Scientist: A phenylalanine sits right beside a loop cysteine in our target, the rubredoxin of Syntrophus aciditrophicus. The binder is a nanobody, numbered sequentially along its chain.

Target: MNPGREGKMEKYKCSVCFYVYDPERGDPKSGIPPGTAFEDLPDNWTCPMCRSAKSKFSPSKPRHFSHPPGS

Starting nanobody: QVQLVESGGGLVQAGGSLRLSCAVSGRLLSNYDYGWFRQAPGKEREFVATIKQSDGTTLYADSVKGRFTISRDTAKNMVFLQMNSLKIEDTALYYCAVEDYDEDYYGYYYPWGLYWGQGTQVTVSS

Predicted complex (target, then binder):
């Protein structure tokens, strides 16, 4: 068990296409259940939309919610 | 408001060609990428092609590789899909899309918007 990593369920964006890996949804068609962190995906996992390698993904954060509107 | 308008669809015989165009208007962040997607009746929308604004890198679905070419005209804010050697299986409503975003020094991706056109119909007959 890795208690220090339970809050690290960041979404990851494919740098090539528009697919976003959402850990809460997983990738069940590839055998990846909901609740699987991106870091725990197999090294040979590929984007289900474009089949790009795992290395083509970058962490994705919601920019809008990090800054007050109208400032 | 970002708006996308597709054109160039129509009826074409198998083996034929069509060129789709997508005019993009409105304000985008400086980082953005274009894509083409399609949806046949009774099927989920599927990826066709993307082109990255930053370096022009293209990617294609396996089903269209060697037959379709995505390209862009950045001065006119247009994206194109050249479709050659069309097959009956290519019949679908074709959508263009654009996604804009920002990226920080640590490589974190900050998505802003994902915008879709209304689609243009491509029908391939035998």
């Amino acid at each position: 068990m890795n208690p220090g990593r339970e809050g690290k369920m960041e979404k990851y964006k494919c740098s090539v296409c528009f697919y976003v890996y959402d850990p809460e949804r997983g990738d069940p068609k590839s055998g990846i259940p909901p609740g699987t962190a991106f870091e725990d995906l197999p090294d040979n996992w590929t984007c289900p939309m474009c089949r790009s390698a795992k290395s083509k993904f970058s962490p994705s954060k919601p920019r809008h919610f990090s800054h007050p509107p109208g400032s | 408001q970002v708006q996308l308008v597709e054109s160039g669809g129509g009826l074409v015989q198998a083996g034929g060609s069509l060129r789709l165009s997508c005019a993009v208007s409105g304000r985008l962040l400086s980082n953005y990428d274009y894509g083409w997607f399609r949806q046949a009746p009774g099927k989920e929308r599927e990826f066709v092609a993307t082109i990255k604004q930053s370096d022009g890198t293209t990617l294609y679905a396996d089903s269209v590789k060697g037959r379709f070419t995505i390209s862009r005209d950045t001065a006119k804010n247009m994206v194109f899909l050249q479709m050659n050697s069309l097959k009956i299986e290519d019949t679908a409503l074709y959508y263009c899309a654009v996604e804009d975003y920002d990226e920080d020094y640590y490589g974190y991706y900050y998505p802003w918007g994902l915008y879709w056109g209304q689609g243009t119909q491509v029908t391939v007959s035998s």

Colleague: Every structure and outcome here comes from a prediction model, with nothing measured experimentally. The starting nanobody, our first reference, cannot be placed reliably on the target.

Scientist: What does the first trial, p.Asp102Glu in CDR3, do?

Colleague: Predicted binding is essentially unchanged. The side chain lengthens but keeps its charge, and the placement stays uncertain.

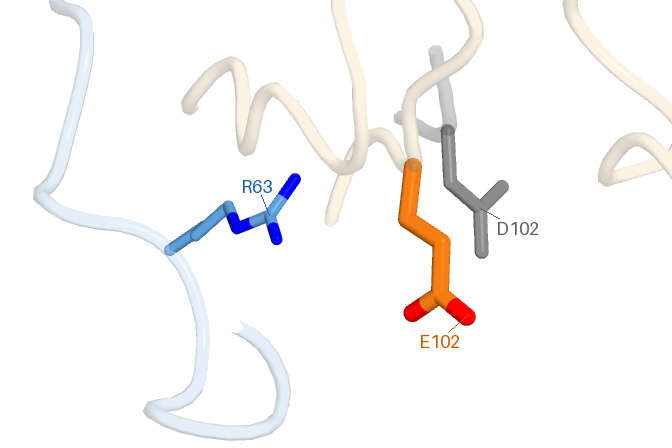
The p.Asp102Glu replacement near target Arg63, with the old side chain gray, the new one orange and target residues blue. Each close-up shows one of several predicted models, with close polar atoms joined by dashes; the text counts only contacts that most of the models share.

Scientist: And p.Tyr109Glu + p.Leu114Gly, also in CDR3?

Colleague: The modelled interaction gets weaker. Both remove hydrophobic surface, but there are no dependable contacts to explain the result.

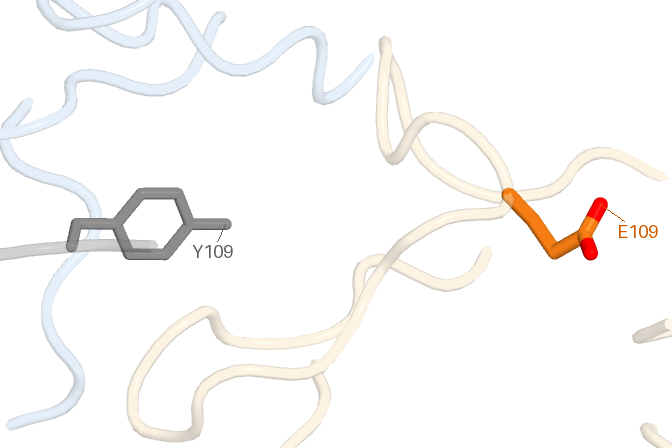
The p.Tyr109Glu replacement, with the old binder overlaid on the new pose.

Scientist: What about p.Tyr34Leu + p.Glu99Gln, in CDR1 and CDR3?

Colleague: The prediction holds about level. Losing a ring and a negative charge leaves the pose unresolved.

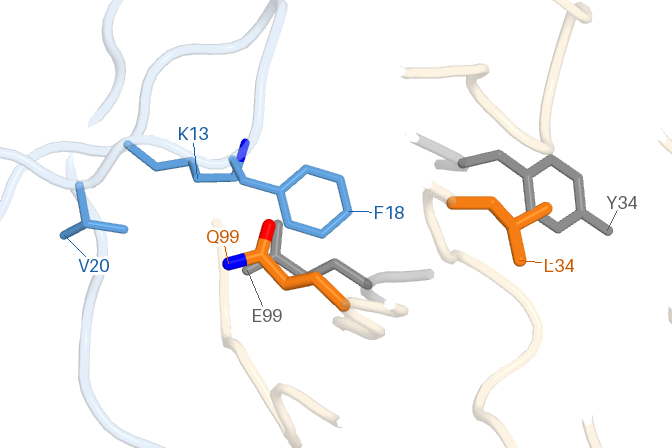
The p.Tyr34Leu + p.Glu99Gln replacements near target Lys13, Phe18 and Val20.

Scientist: And p.Glu99Gln alone?

Colleague: Again, predicted binding hardly changes. With the nanobody still unplaced, that says little about this charge in a docked complex.

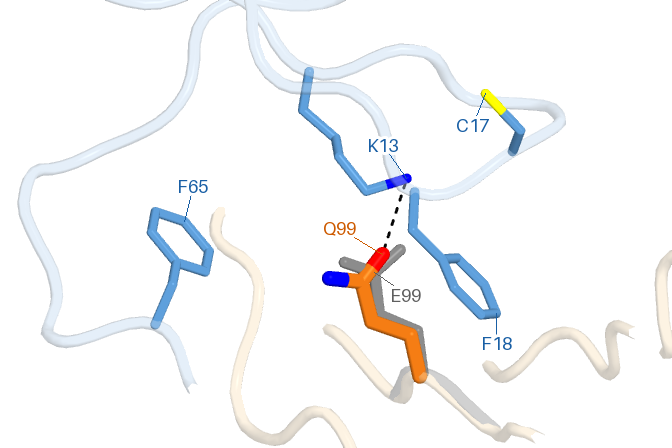
The p.Glu99Gln replacement near target Lys13, Cys17, Phe18 and Phe65, with the old binder overlaid on the new pose.

Scientist: How does p.Lys52Asp in CDR2 fare?

Colleague: It is less likely to bind, by the model. The charge reverses and the side chain shortens, but neither pose is trustworthy enough to show which matters.

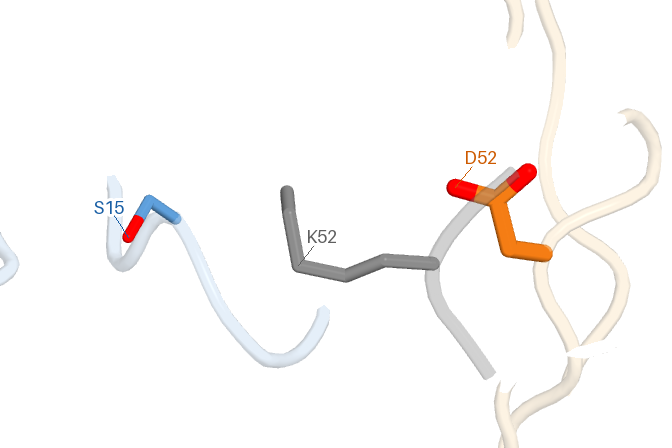
The p.Lys52Asp replacement near target Ser15.

Scientist: What of p.Gly35Asp + p.Tyr110Ile, in CDR1 and CDR3?

Colleague: The pair is predicted to weaken binding. It adds a charge and removes a ring, with no settled interface to explain the loss. The starting sequence remains the reference.

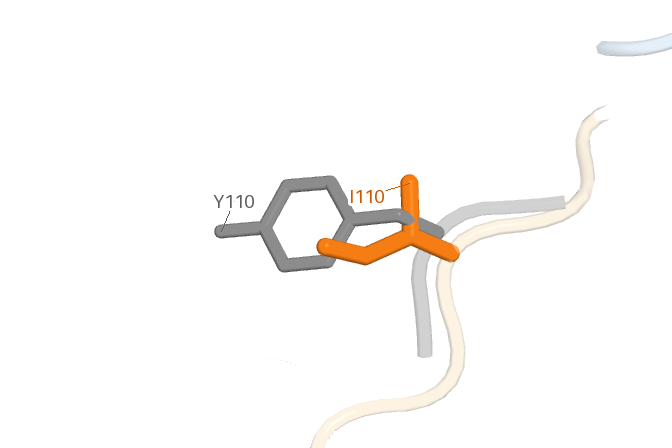
The p.Tyr110Ile replacement, with the old binder overlaid on the new pose.

Scientist: What happens with p.Leu59Ala in CDR2?

Colleague: The modelled interaction gets stronger, and this becomes the reference. A credible pose emerges, with Ala59 just brushing target Val16 and Cys50. Leucine may have been too bulky to let these cysteine loops approach.

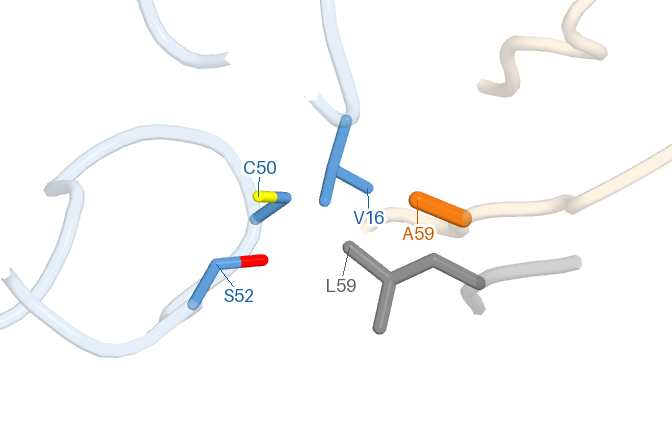
The p.Leu59Ala replacement near target Val16, Cys50 and Ser52.

Scientist: And p.Thr50Asn, in the same CDR?

Colleague: Predicted binding weakens. The binder's Thr50 hydrogen-bonds to the backbone of target Val16 and rests against Cys17 and Phe18. Asparagine keeps the bond but loses the packing, perhaps because nothing here makes up for threonine's methyl group.

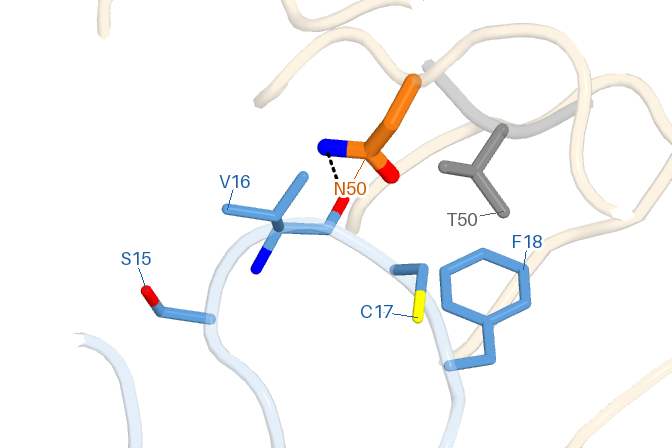
The p.Thr50Asn replacement near target Val16, Cys17 and Phe18.

Scientist: Suppose it comes with a CDR1 replacement, as p.Asp33Ile + p.Thr50Asn?

Colleague: That design is more likely to bind, by the model, and both replacements enter the reference. Asp33 only grazed target Phe18, whereas Ile33 lies against Cys17 and Phe18. Asn50 now also contacts both, keeping the bond to Val16. Since asparagine alone did worse, the likely gain is a hydrocarbon replacing a charge beside the ring.

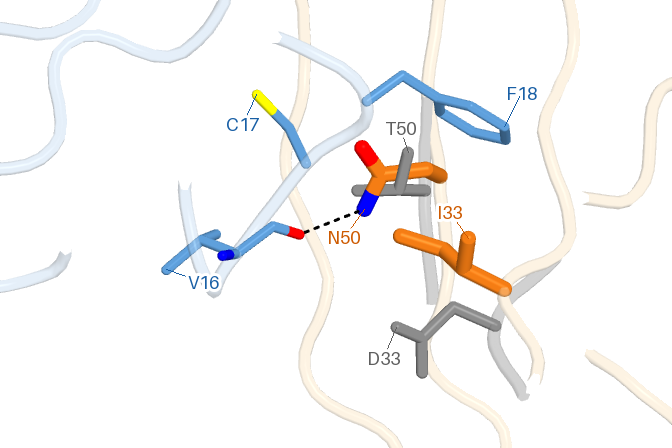
The p.Asp33Ile + p.Thr50Asn replacements near target Val16, Cys17 and Phe18.

Scientist: What does p.Tyr108Val do in CDR3?

Colleague: It is predicted to strengthen binding and is carried forward. Both side chains sit against target Pro59 and Lys61, so the contacts don't explain the gain. Compact valine may fit that stretch more easily.

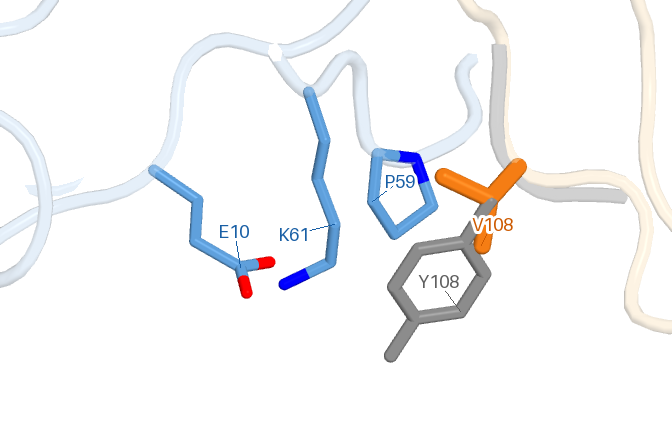
The p.Tyr108Val replacement near target Glu10, Pro59 and Lys61.

Scientist: And p.Gly35Ile + p.Val98Tyr, in CDR1 and CDR3?

Colleague: The modelled interaction gets much weaker, and the pose becomes unreliable. Gly35 lightly touched target Phe18, while Val98 had no lasting contact. Added bulk could crowd the ring or disturb the nanobody's fold, and either replacement could be responsible.

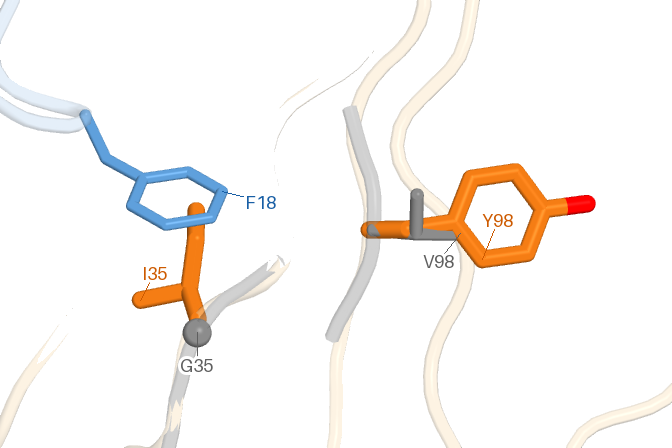
The p.Gly35Ile + p.Val98Tyr replacements near target Phe18, with the variant overlaid on the earlier pose.

Scientist: What about the reversal, p.Ile33Asp?

Colleague: It is predicted to weaken binding. Aspartate still meets target Phe18 but loses Cys17, which the binder's Phe47 picks up. This isolates position 33 and supports a preference for a hydrophobic side chain, so Ile33 stays.

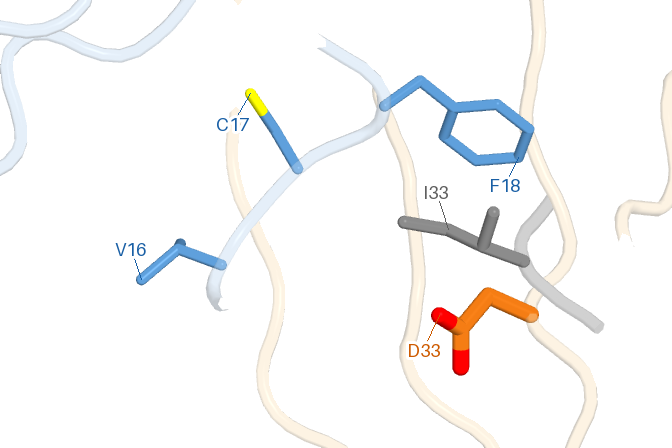
The p.Ile33Asp replacement near target Val16, Cys17 and Phe18.

Scientist: How does p.Ala59Trp turn out?

Colleague: It is far less likely to bind, by the model. Tryptophan presses on target Val16, which alanine only brushed. The binder's Phe37 gains target Met49, and Phe47 gains Cys17 and Cys50, but Ile33 loses Cys17. As with leucine, bulk here seems to prevent a good fit.

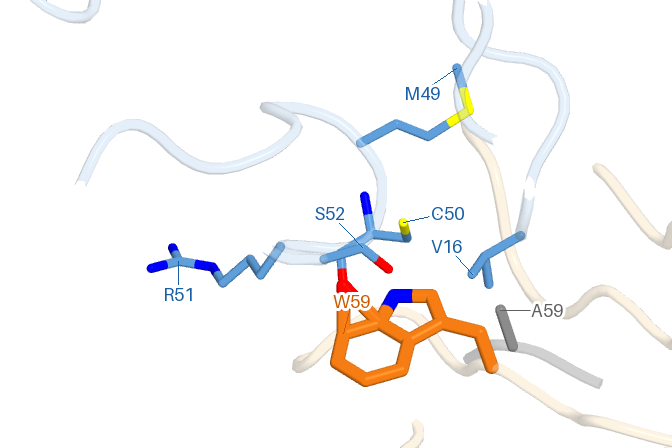
The p.Ala59Trp replacement near target Val16, Met49, Cys50 and Arg51.

Scientist: And p.Tyr109Trp in CDR3?

Colleague: The modelled interaction gets weaker. Tyr109 lies against target Lys13 and Ser60 and makes backbone-to-backbone hydrogen bonds with Pro59 and Lys61. Tryptophan keeps those bonds and Lys13, reaches Ser15 and Ser58, and trades Ser60 packing for a backbone hydrogen bond. The contacts show no obvious defect, though the larger ring may fit less comfortably.

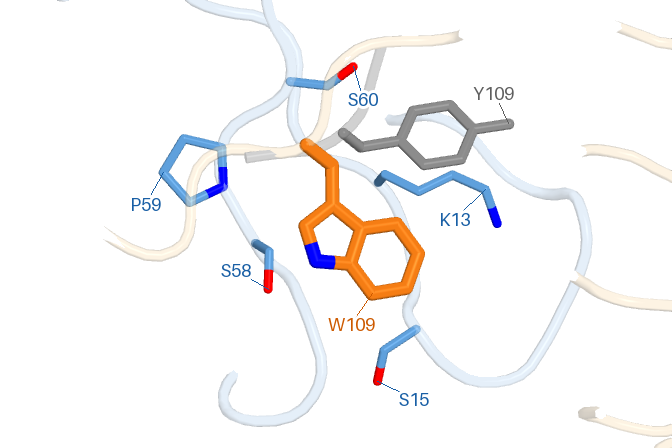
The p.Tyr109Trp replacement near target Lys13, Ser15, Ser58, Pro59 and Ser60.

Scientist: What about p.Gly35Arg + p.Gly107Glu, in CDR1 and CDR3?

Colleague: Predicted binding weakens sharply, leaving no dependable pose. Gly35 skimmed target Phe18, and Gly107 skimmed Ser58 and Pro59. Long charged side chains may lack room, or the backbone may need glycine's flexibility, but the two effects cannot be separated.

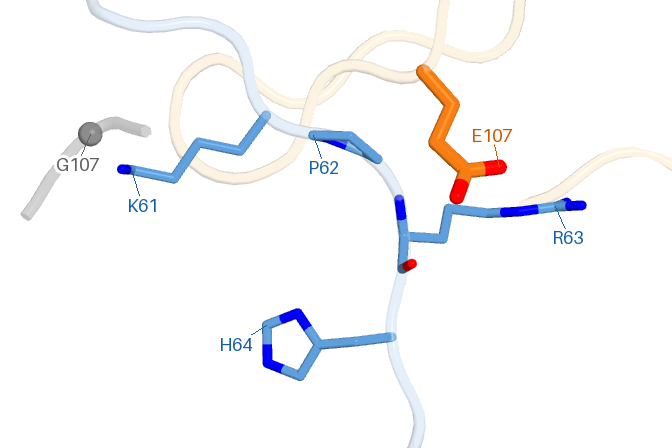
The p.Gly107Glu replacement near target Lys61, Pro62, Arg63 and His64, with the variant overlaid on the earlier pose.

Scientist: What does p.Asn50Tyr do?

Colleague: The modelled interaction gets far weaker. Asn50 bonded to the target's Val16 backbone and nestled against Cys17 and Phe18, while tyrosine leaves the nanobody without a convincing placement. Its ring is probably too large for a space that accepts threonine or asparagine.

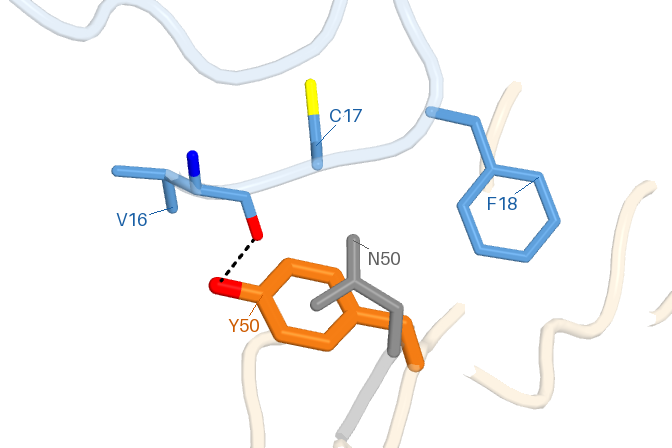
The p.Asn50Tyr replacement near target Val16, Cys17 and Phe18.

Scientist: And p.Tyr110Arg in CDR3?

Colleague: That is predicted to weaken binding. Tyr110 lies along target Lys61 and Arg63. Arginine loses Lys61 but keeps Arg63, hydrogen-bonding to it through its own backbone and also to the Pro62 backbone. The binder's Asp102 gains a salt bridge with Arg63. These additions may not offset losing the ring and putting a positive charge beside two others.

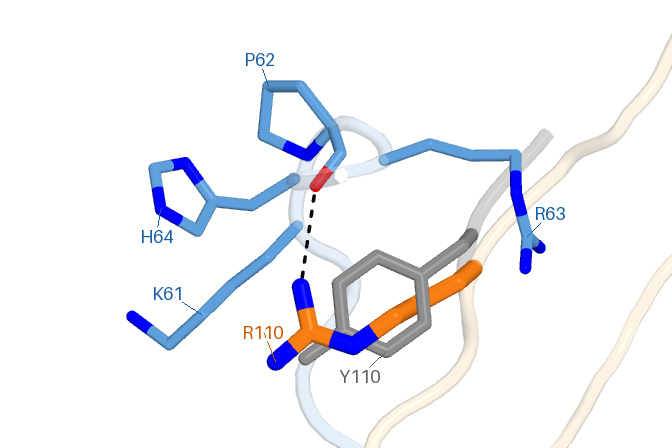
The p.Tyr110Arg replacement near target Lys61, Pro62, Arg63 and His64.

Scientist: What about p.Glu103Tyr + p.Trp112Phe, both in CDR3?

Colleague: The modelled interaction gets stronger, making this the reference. Glu103 had no persistent contact, and Tyr103 just reaches target Ser15 and Ser58. Trp112 lay against target Arg63 and bonded to it through its backbone, whereas Phe112 has no lasting contact. The pose shifts: the binder's Glu99 forms a salt bridge with Arg63, Pro111 settles against Lys61 and Arg63, and Tyr110 lets go of Arg63. That rearrangement may explain the gain, but neither replacement can be credited alone.

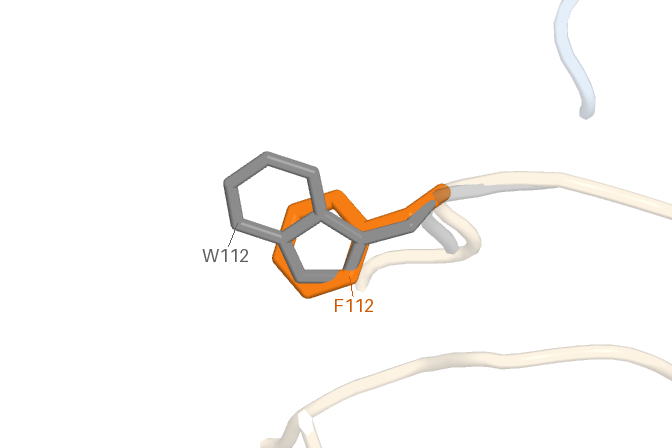
The p.Trp112Phe replacement, with the old binder overlaid on the new pose.

Scientist: Which design is best overall?

Colleague: That one, carrying p.Asp33Ile + p.Thr50Asn + p.Leu59Ala + p.Glu103Tyr + p.Tyr108Val + p.Trp112Phe. It is far more likely to bind than the start, by the model, though confidence in its interface is moderate.

Final nanobody: QVQLVESGGGLVQAGGSLRLSCAVSGRLLSNYIYGWFRQAPGKEREFVANIKQSDGTTAYADSVKGRFTISRDTAKNMVFLQMNSLKIEDTALYYCAVEDYDYDYYGVYYPFGLYWGQGTQVTVSS

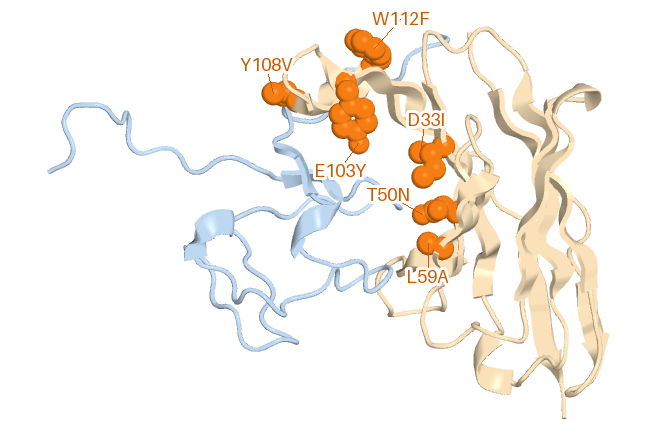
The final complex, with the target pale blue, the binder pale orange and side chains that differ from the start as orange spheres.

Scientist: So what does this target want from a binder?

Colleague: The predictions favor a largely hydrophobic surround for target Phe18, supplied by the binder's Ile33, Phe37 and Leu114, with Asn50 and Glu99 alongside. Position 33 does better hydrophobic than acidic. Position 50 suits a small polar side chain that bonds to the Val16 backbone, and position 59 should stay small. Nearby, the binder's Lys52 bonds to the Ser15 backbone, Phe47 covers Met49, and Asp62 pairs with Arg51.

Along target Pro59 to Arg63, the predictions favor compact Val108, Tyr109 with its backbone hydrogen bonds, and Tyr110 and Pro111 against Lys61, while Glu99 pairs with Arg63. They argue against large rings at binder positions 50 and 59, tryptophan at 109 and arginine at 110. Keeping Gly35 and Gly107 looks prudent, although neither was replaced alone.